# A nanobody against an ankyrin repeat protein

The target is an ankyrin repeat domain-containing protein from Enterobacteriaceae.

Target sequence, possibly a single domain: MTPANDVLSKQISELAYKGQWEPLLNVLENYPSFINAASEKGYTPLHQAAWHGAKRPVIGKLLRMGADKTLATYNKLQTPLDIALEKNR

Starting nanobody, numbered sequentially along the chain: QVQLQESGGGLVQAGGSLRLSCAASGRTFSLFGVGWFRQAPGKEREFVATVSRNGGSTVYADFVKGRFTLSRDNAKNMVYLQMNSLKPEDTAVYYCGAGNAFAGATSTYYYGYWGQGTQVTVSS

Predicted complex (target, then binder):
């Protein structure tokens, strides 16, 4: 049974969308290959952290776990940095 | 925007080879990984292979490993799927998709752009 990959990716995307960093980081520690799992619109956890203005310890942990700061969202083609700049973060 | 177009499909006898191409337009092609999926009548799209945006990481489905080779040429905005030793069960419409794919990105969920598909038919 491998629908767990899609279920897990949706769970990770939901936690990141809601800015729930401790539960998100706990899931990612158990499933580190999902650090760049993107939503259907191309948002990774790092994109959501940029949108929410997450604190440096959260951003640092995501980067240390392998978050790819160069990925772009599908609609606006934004990197996490582009989002942070747009939100004045 | 990324627009994708598959080509290279056709009719081939079992044991034969085909080379599928995924051509992309737009400057964002190099920002995304590209995956190949296939769909036989009455079935869901199934993962075939994916390659990272810089070409450094390639993953194949177990059923095609050793027979298919995936490569990408970012200078030409092209991804190629070389399909050798084709079997009748490889008959399907083949789609390329582009998105923020990673090594576990083996479902259509991870791909935001799709081509129209190219038919591959393998006769016995």
């Amino acid at each position: 049974m491998t629908p767990a990959n899609d279920v897990l990716s949706k769970q990770i995307s939901e936690l990141a969308y809601k800015g729930q960093w401790e539960p998100l980081l706990n899931v990612l520690e158990n499933y580190p290959s999902f650090i760049n799992a993107a939503s259907e619109k191309g948002y990774t956890p790092l994109h959501q952290a940029a949108w929410h203005g997450a604190k440096r310890p959260v951003i640092g942990k995501l980067l240390r776990m392998g978050a790819d700061k160069t990925l772009a969202t599908y609609n606006k083609l934004q990197t996490p940095l582009d989002i942070a700049l747009e939100k004045n973060r | 925007q990324v627009q994708l177009q598959e080509s290279g499909g056709g009719l081939v006898q079992a044991g034969g080879s085909l080379r599928l191409s995924c051509a992309a337009s737009g400057r964002t092609f190099s920002l995304f990984g590209v995956g190949w999926f296939r769909q036989a009548p009455g079935k869901e799209r199934e993962f075939v292979a994916t390659v990272s945006r810089n070409g450094g990481s390639t993953v194949y489905a177990d059923f095609v490993k050793g027979r298919f080779t995936l490569s990408r040429d970012n200078a030409k905005n092209m991804v190629y799927l070389q399909m050798n030793s084709l079997k009748p069960e490889d008959t399907a419409v083949y789609y390329c998709g582009a998105g923020n794919a990673f090594a576990g990105a083996t479902s259509t969920y991870y791909y935001g752009y799709w081509g129209q598909g190219t038919q591959v038919t393998v006769s016995s």

Every structure, gain and loss described here is a computational estimate, not a measurement.

## The loops facing target T70, Y74 and L77

The first mutant carries R53L in the nanobody's CDR2. R53 lies against target T70 and hydrogen-bonds to its side chain and backbone. Predicted affinity is lower, and the swap is dropped. The mutant cannot be placed reliably, but a likely cause is that leucine's side chain has no hydrogen-bond donor.

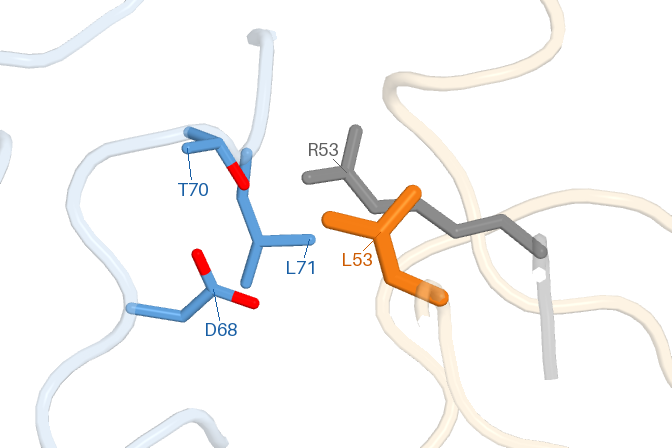
R53L beside target D68, T70 and L71, with the old side chain gray, the new one orange and target residues blue. The close-ups each come from a single predicted structure, whose polar contacts are dashed; the text follows the consensus of the predictions, so the two can differ.

G99Y adds a ring at a CDR3 glycine that only grazes target Y74. The swap is expected to hurt, so the starting design stays. No dependable pose emerges; there may be too little room for tyrosine.

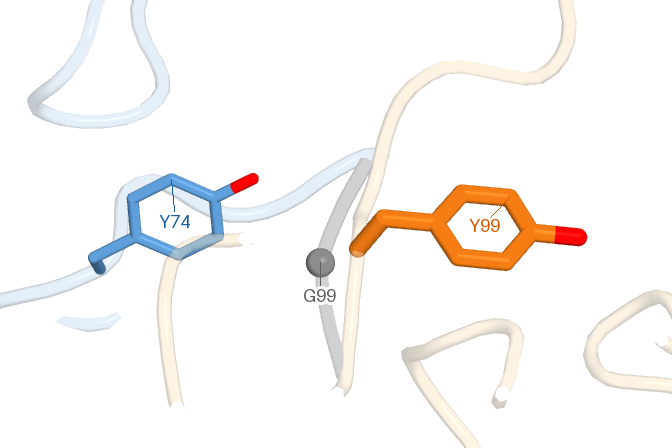
G99Y near target Y74.

In T28G+S30R+A103N, only T28 has a steady contact to begin with, against target L77. The mutant is predicted to bind more tightly and becomes the best design so far. G28 hardly reaches L77, and neither R30 nor N103 holds a target contact. The contacts do not explain the gain, and no single swap can take the credit.

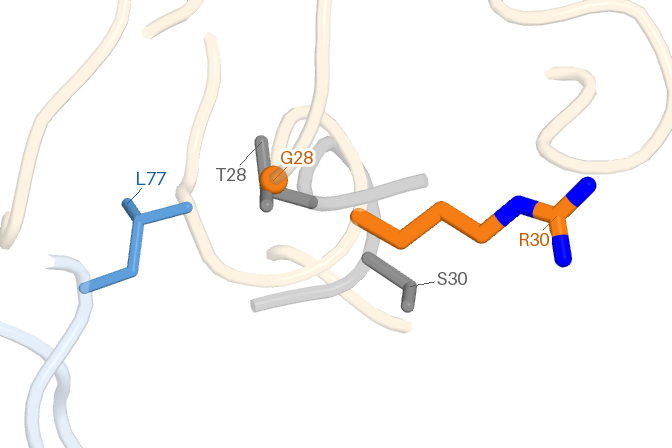
T28G and S30R with target L77.

R53W+N100V+Y109W alters three interface residues. R53 bonds to target T70 and, in this design, forms a salt bridge with D68. The binder's N100 hydrogen-bonds to the backbone of target G42 and A72, while its Y109 lies across target D6, S9, K10 and E40 and bonds to the A38 backbone. The result is a large predicted loss. The binding mode is uncertain, and although lost polar bonds are a plausible cause, the swaps cannot be separated.

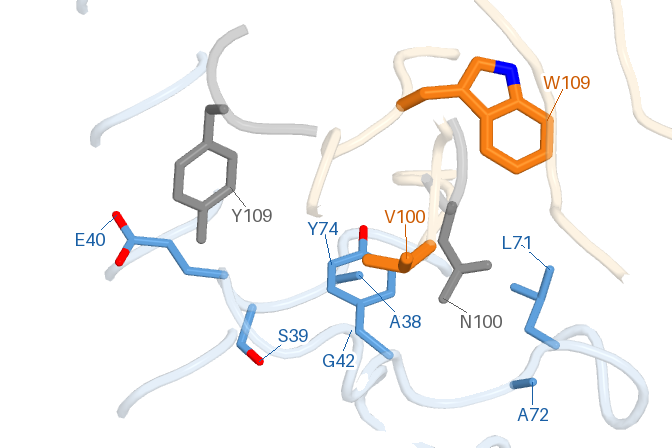
Y109W and N100V overlaid on the earlier design's pose, near target A38, E40, G42, A72 and Y74.

Y110R replaces a CDR3 tyrosine that rests on target S9 and hydrogen-bonds to it, while its backbone bonds to target Y74. This is predicted to impair binding. Without a reliable pose the reason is tentative: a flexible, charged chain may not reproduce the fit of the ring and its hydroxyl.

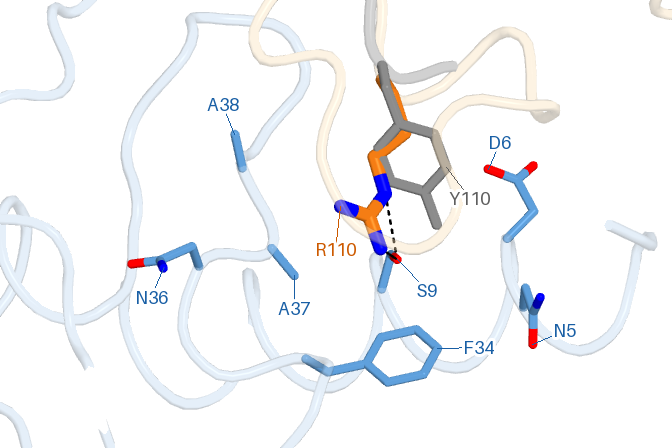
Y110R among target N5, S9, F34 and A38.

## CDR1 and its neighbouring loops

G33A adds a methyl group at a CDR1 position with no steady target contact. The predicted gain is large, and this mutant is carried forward as the best design so far. A33 makes no steady contact either, and the binder's L31 and F102 lose their contacts with target L77 and S33, respectively. The contacts thus offer no explanation; alanine may stiffen the loop or improve packing within the nanobody.

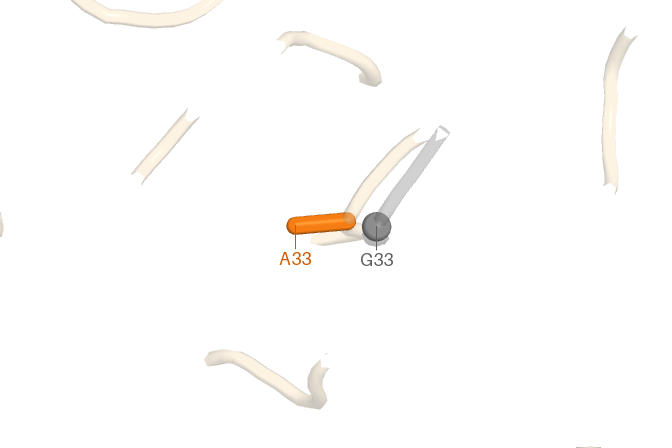
G33A, with no target residue close enough to be drawn.

R27Y+N100Y+Y109R changes an arginine that brushes target L77, the asparagine bonded to target G42 and A72, and the tyrosine spanning target D6, S9, K10, S39 and E40. Predicted affinity is much lower. The model finds no convincing arrangement, perhaps because two well-connected CDR3 side chains are replaced together.

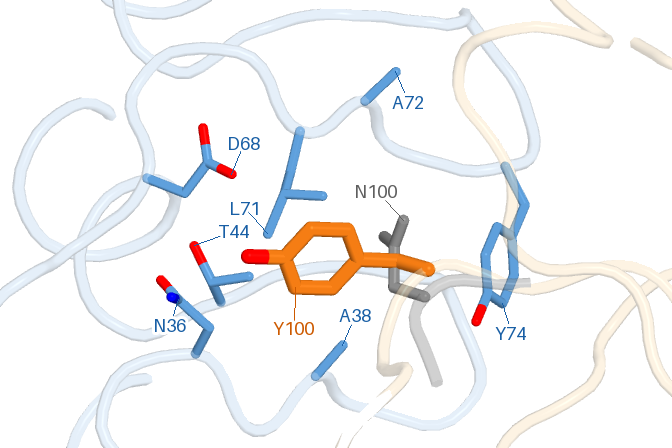
N100Y overlaid on the earlier design's pose, near target A38, L71, A72 and Y74.

R53F puts an aromatic ring in place of the arginine that pairs with target D68 and bonds to T70. The mutant is predicted to bind much more weakly, and its placement is unresolved. Both leucine and phenylalanine fall short here, suggesting that this acidic, polar patch calls for charge and hydrogen bonding, which hydrophobic bulk cannot supply.

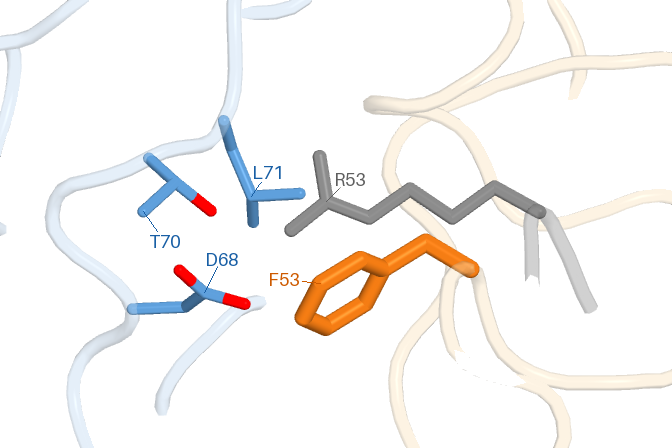
R53F beside target D68, T70 and L71.

## CDR3 around target N5, S9 and F34

G104I enlarges a glycine in faint contact with target N5. It is expected to hurt considerably. No trustworthy pose is available, but a branched side chain could crowd the target helix or prevent a backbone turn that glycine allows.

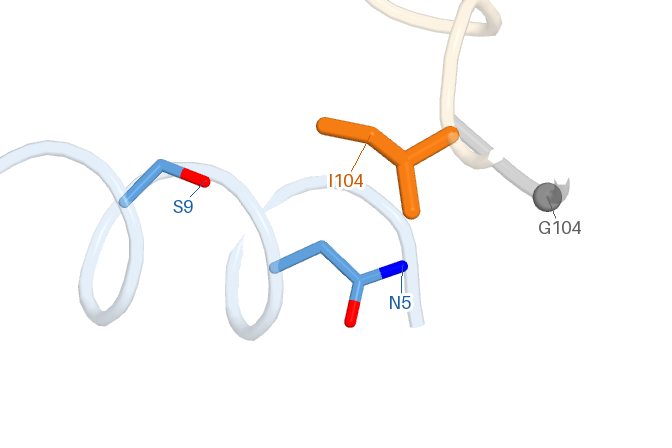
G104I overlaid on the earlier design's pose, near target N5 and S9.

Y110V shortens the residue that lies on target S9 and hydrogen-bonds to both S9 and the N5 backbone. A large predicted loss follows. V110 keeps only the backbone bond to target Y74. The binder's Y109 also loses its bond to target A38, although F102 regains target S33. Valine seems too short to reach the helix, and it has no hydroxyl to offer.

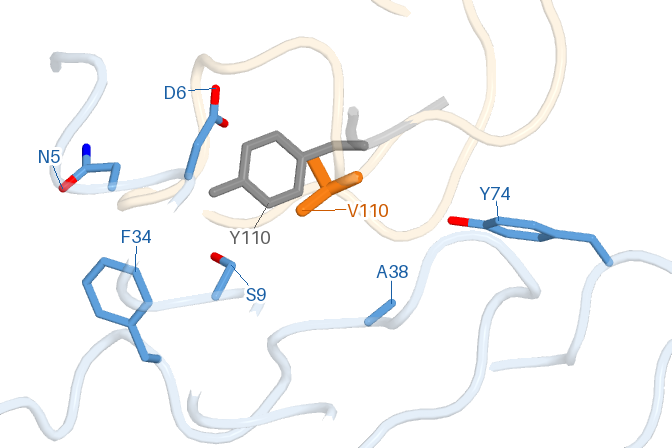
Y110V with target N5, S9, A38 and Y74.

G99Y+F102N+Y110E replaces the glycine beside target Y74, a phenylalanine resting on target F34 and A37, and the tyrosine bonded to target N5 and S9. The combination is predicted to impair binding severely. Its contacts cannot be assigned; removing two aromatic rings probably adds to the cost seen with G99Y alone.

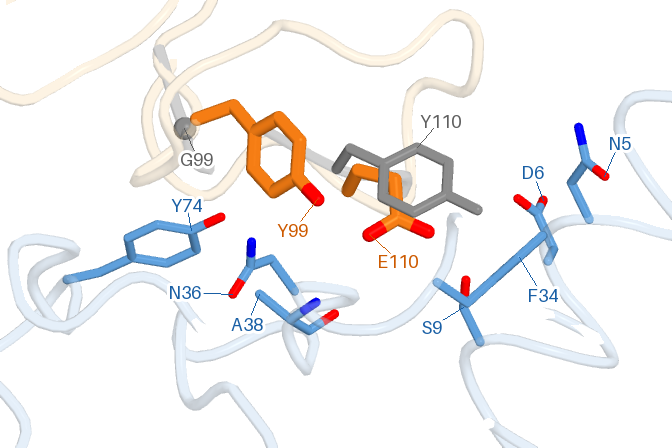
Y110E and G99Y overlaid on the earlier design's pose, near target N5, S9, F34 and Y74.

In L31W+G104I+G112S, the original leucine sits against target A72, and the glycines lightly touch target N5 and Y74, respectively. Predicted affinity is far lower, with no well-defined pose. G104I alone brings a large predicted loss, so little can be inferred about the other two swaps.

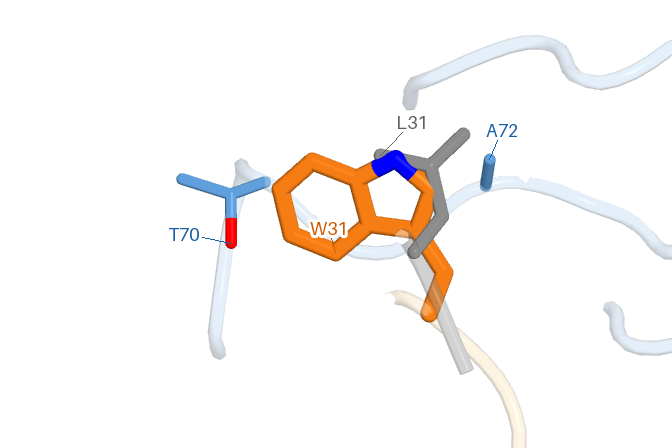
L31W near target T70 and A72.

F102Y adds a hydroxyl to the ring nestled against target F34 and A37. The mutant is predicted to bind far more weakly. Y102 contacts target S33, F34 and N36 but no longer A37, and the binder's Y109 loses its contact with target D6 and its bond to A38. Accommodating a polar tip at this nonpolar spot may shift the ring and disturb the rest of the loop.

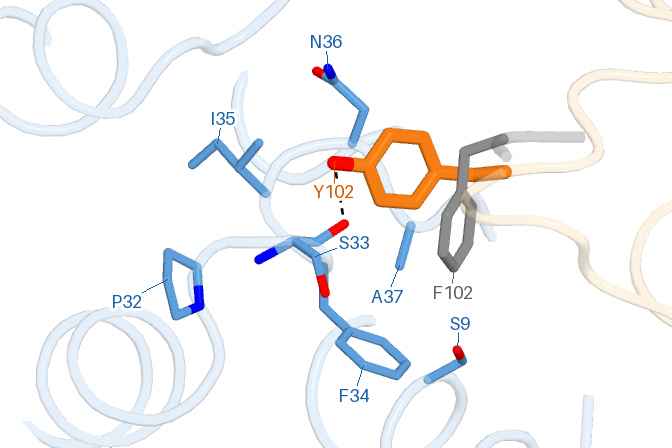
F102Y among target S33, F34, N36 and A37.

V34I+N100R+Y110H changes a valine with no steady target contact, together with the residues bonded to target G42 and A72 and to target N5 and S9. The predicted loss is large, and the complex is too uncertain to interpret. Arginine may be too long for the asparagine's site, and histidine too short to make the tyrosine's bonds.

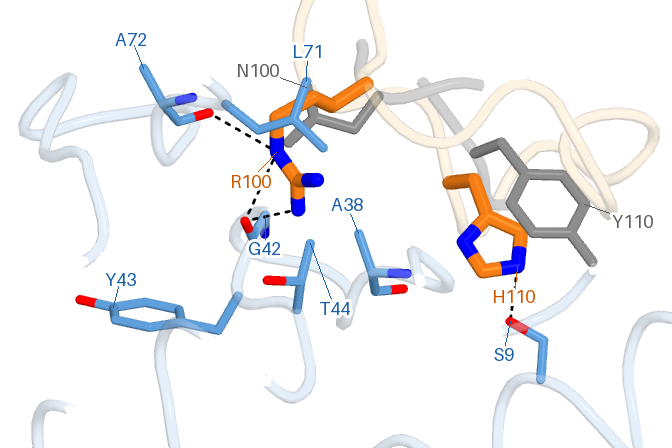
N100R and Y110H with target S9, A38, G42, L71 and A72.

Y109K replaces the tyrosine that covers target D6, S9, K10, S39 and E40 and bonds to the A38 backbone. It is expected to hurt greatly, and no clear binding mode remains. Although target D6 and E40 could attract lysine, charge apparently cannot substitute for a broad ring lying across this surface.

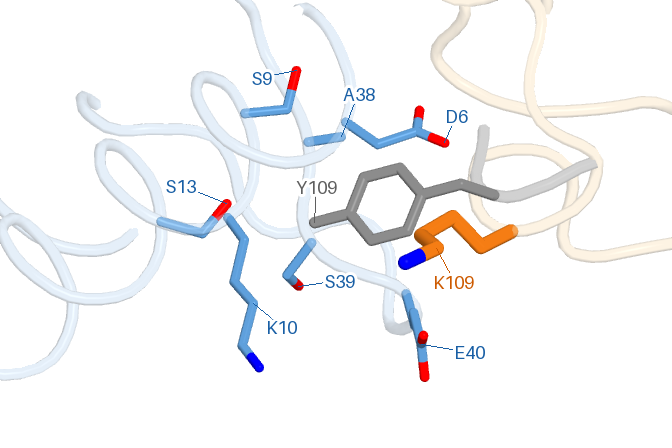
Y109K beside target D6, S9, K10, S39 and E40.

## CDR3 around target Y74

G112P constrains the backbone at a glycine that skims target Y74. Predicted affinity is lower. P112 presses against Y74, and contacts between L31 and target L77 and between F102 and target S33 return. However, the binder's Y110 loses its backbone bond to Y74, F32 leaves target A72, and Y109 leaves target S39. Proline may gain local packing at the price of loop geometry.

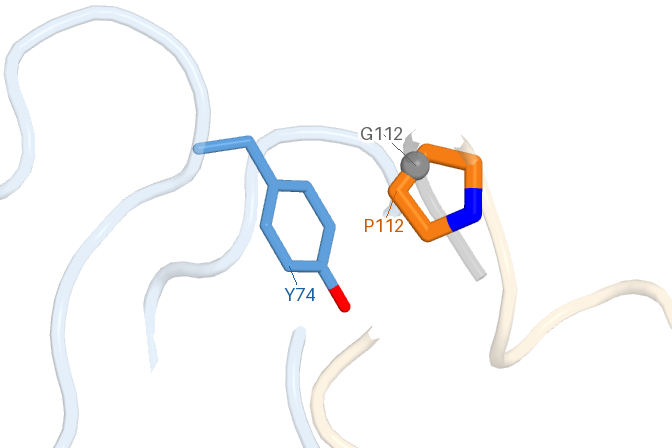
G112P next to target Y74.

N100I removes the amide that hydrogen-bonds to the backbone of target G42 and A72. The swap is predicted to impair binding. I100 touches target A38, G42, L71 and Y74 and keeps its backbone bond to Y74, but the side-chain bonds are gone. The binder's Q1 and F32 also lose target L77 and A72, respectively. Broader nonpolar contact apparently does not repay the missing hydrogen bonds.

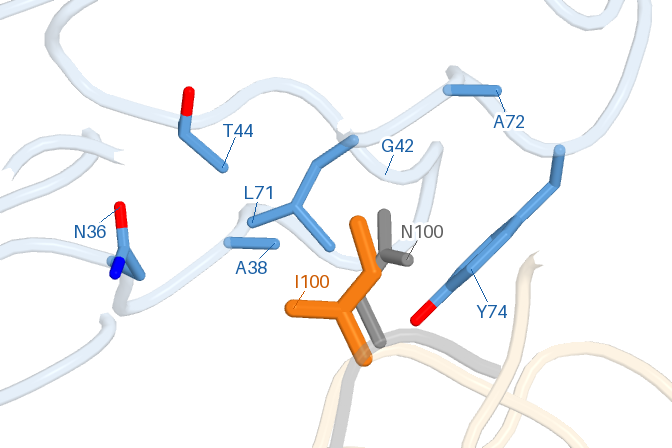
N100I among target A38, G42, L71, A72 and Y74.

G99I places a branched side chain at a glycine on the fringe of target Y74. The outcome is a large predicted loss. I99 still scarcely meets Y74. In the binder, N100 gains a hydrogen bond to Y74 and L31 regains target L77, but Q1, F32 and F102 lose target L77, A72 and F34, respectively. Taken with G99Y, this suggests that bulk here unsettles the surrounding loops.

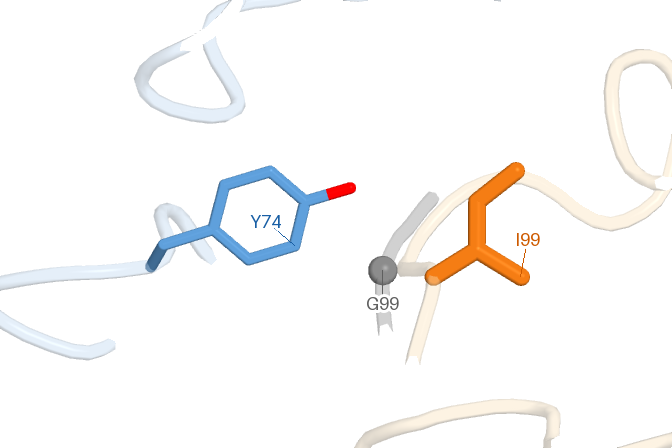
G99I near target Y74.

Y110S keeps a hydroxyl but removes the ring from the residue bonded to target N5 and S9. The mutant is predicted to bind much more weakly. S110 retains only its backbone bond to target Y74, while the binder's Y109 loses target D6 and A38, and Q1 loses target L77. The hydroxyl probably helps only when a long, rigid side chain carries it to the helix.

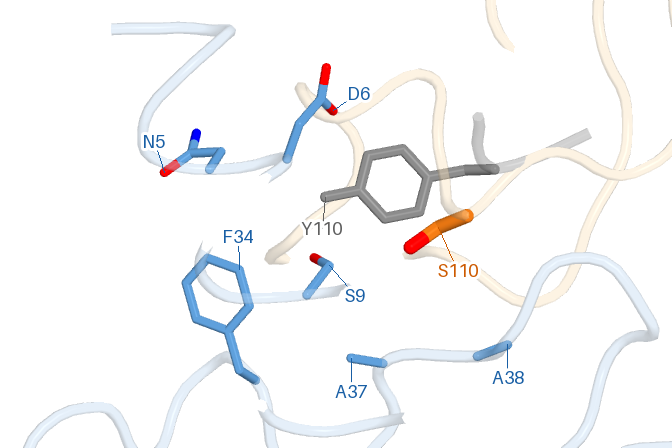
Y110S with target N5, D6, S9, F34 and A38.

## The interface as a whole

The best design overall is T28G+S30R+G33A+A103N. Its predicted affinity is much higher than that of the starting nanobody, and its interface is modelled with moderate confidence.

Final sequence: QVQLQESGGGLVQAGGSLRLSCAASGRGFRLFAVGWFRQAPGKEREFVATVSRNGGSTVYADFVKGRFTLSRDNAKNMVYLQMNSLKPEDTAVYYCGAGNAFNGATSTYYYGYWGQGTQVTVSS

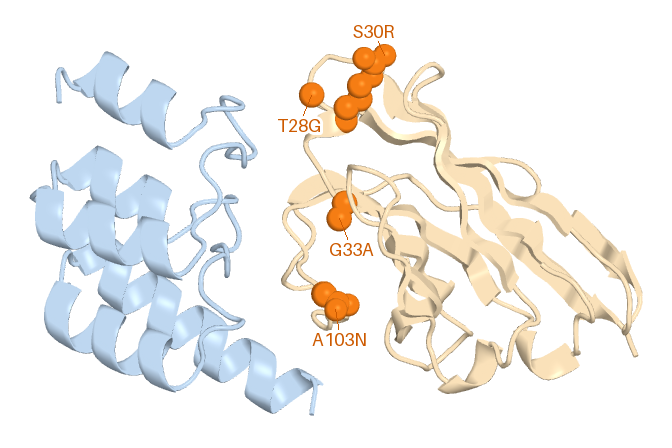
The final complex, with the target pale blue, the binder pale orange and side chains that differ from the start as orange spheres.

The predictions favor a binder whose CDR3 carries most of the interface. They prefer asparagine at 100 to bond with the backbone of target G42 and A72, and phenylalanine at 102 against target F34 and A37. Tyrosines at 109 and 110 combine packing with hydrogen bonds around target S9, and arginine at 53 in CDR2 suits target D68 and T70. The model also places the binder's F32 and Y113 on target Y74 and its S107 on target D6, though no mutant tests them.

The predictions argue against hydrophobic replacements at 53 and 100, a hydroxyl on the ring at 102, lysine at 109, and small or charged residues at 110. They also disfavor bulk at glycines 99 and 104 and proline at 112. What they favor is keeping the main contact residues intact and adjusting positions with little direct contact, through alanine at 33 and the combined T28G+S30R+A103N swaps.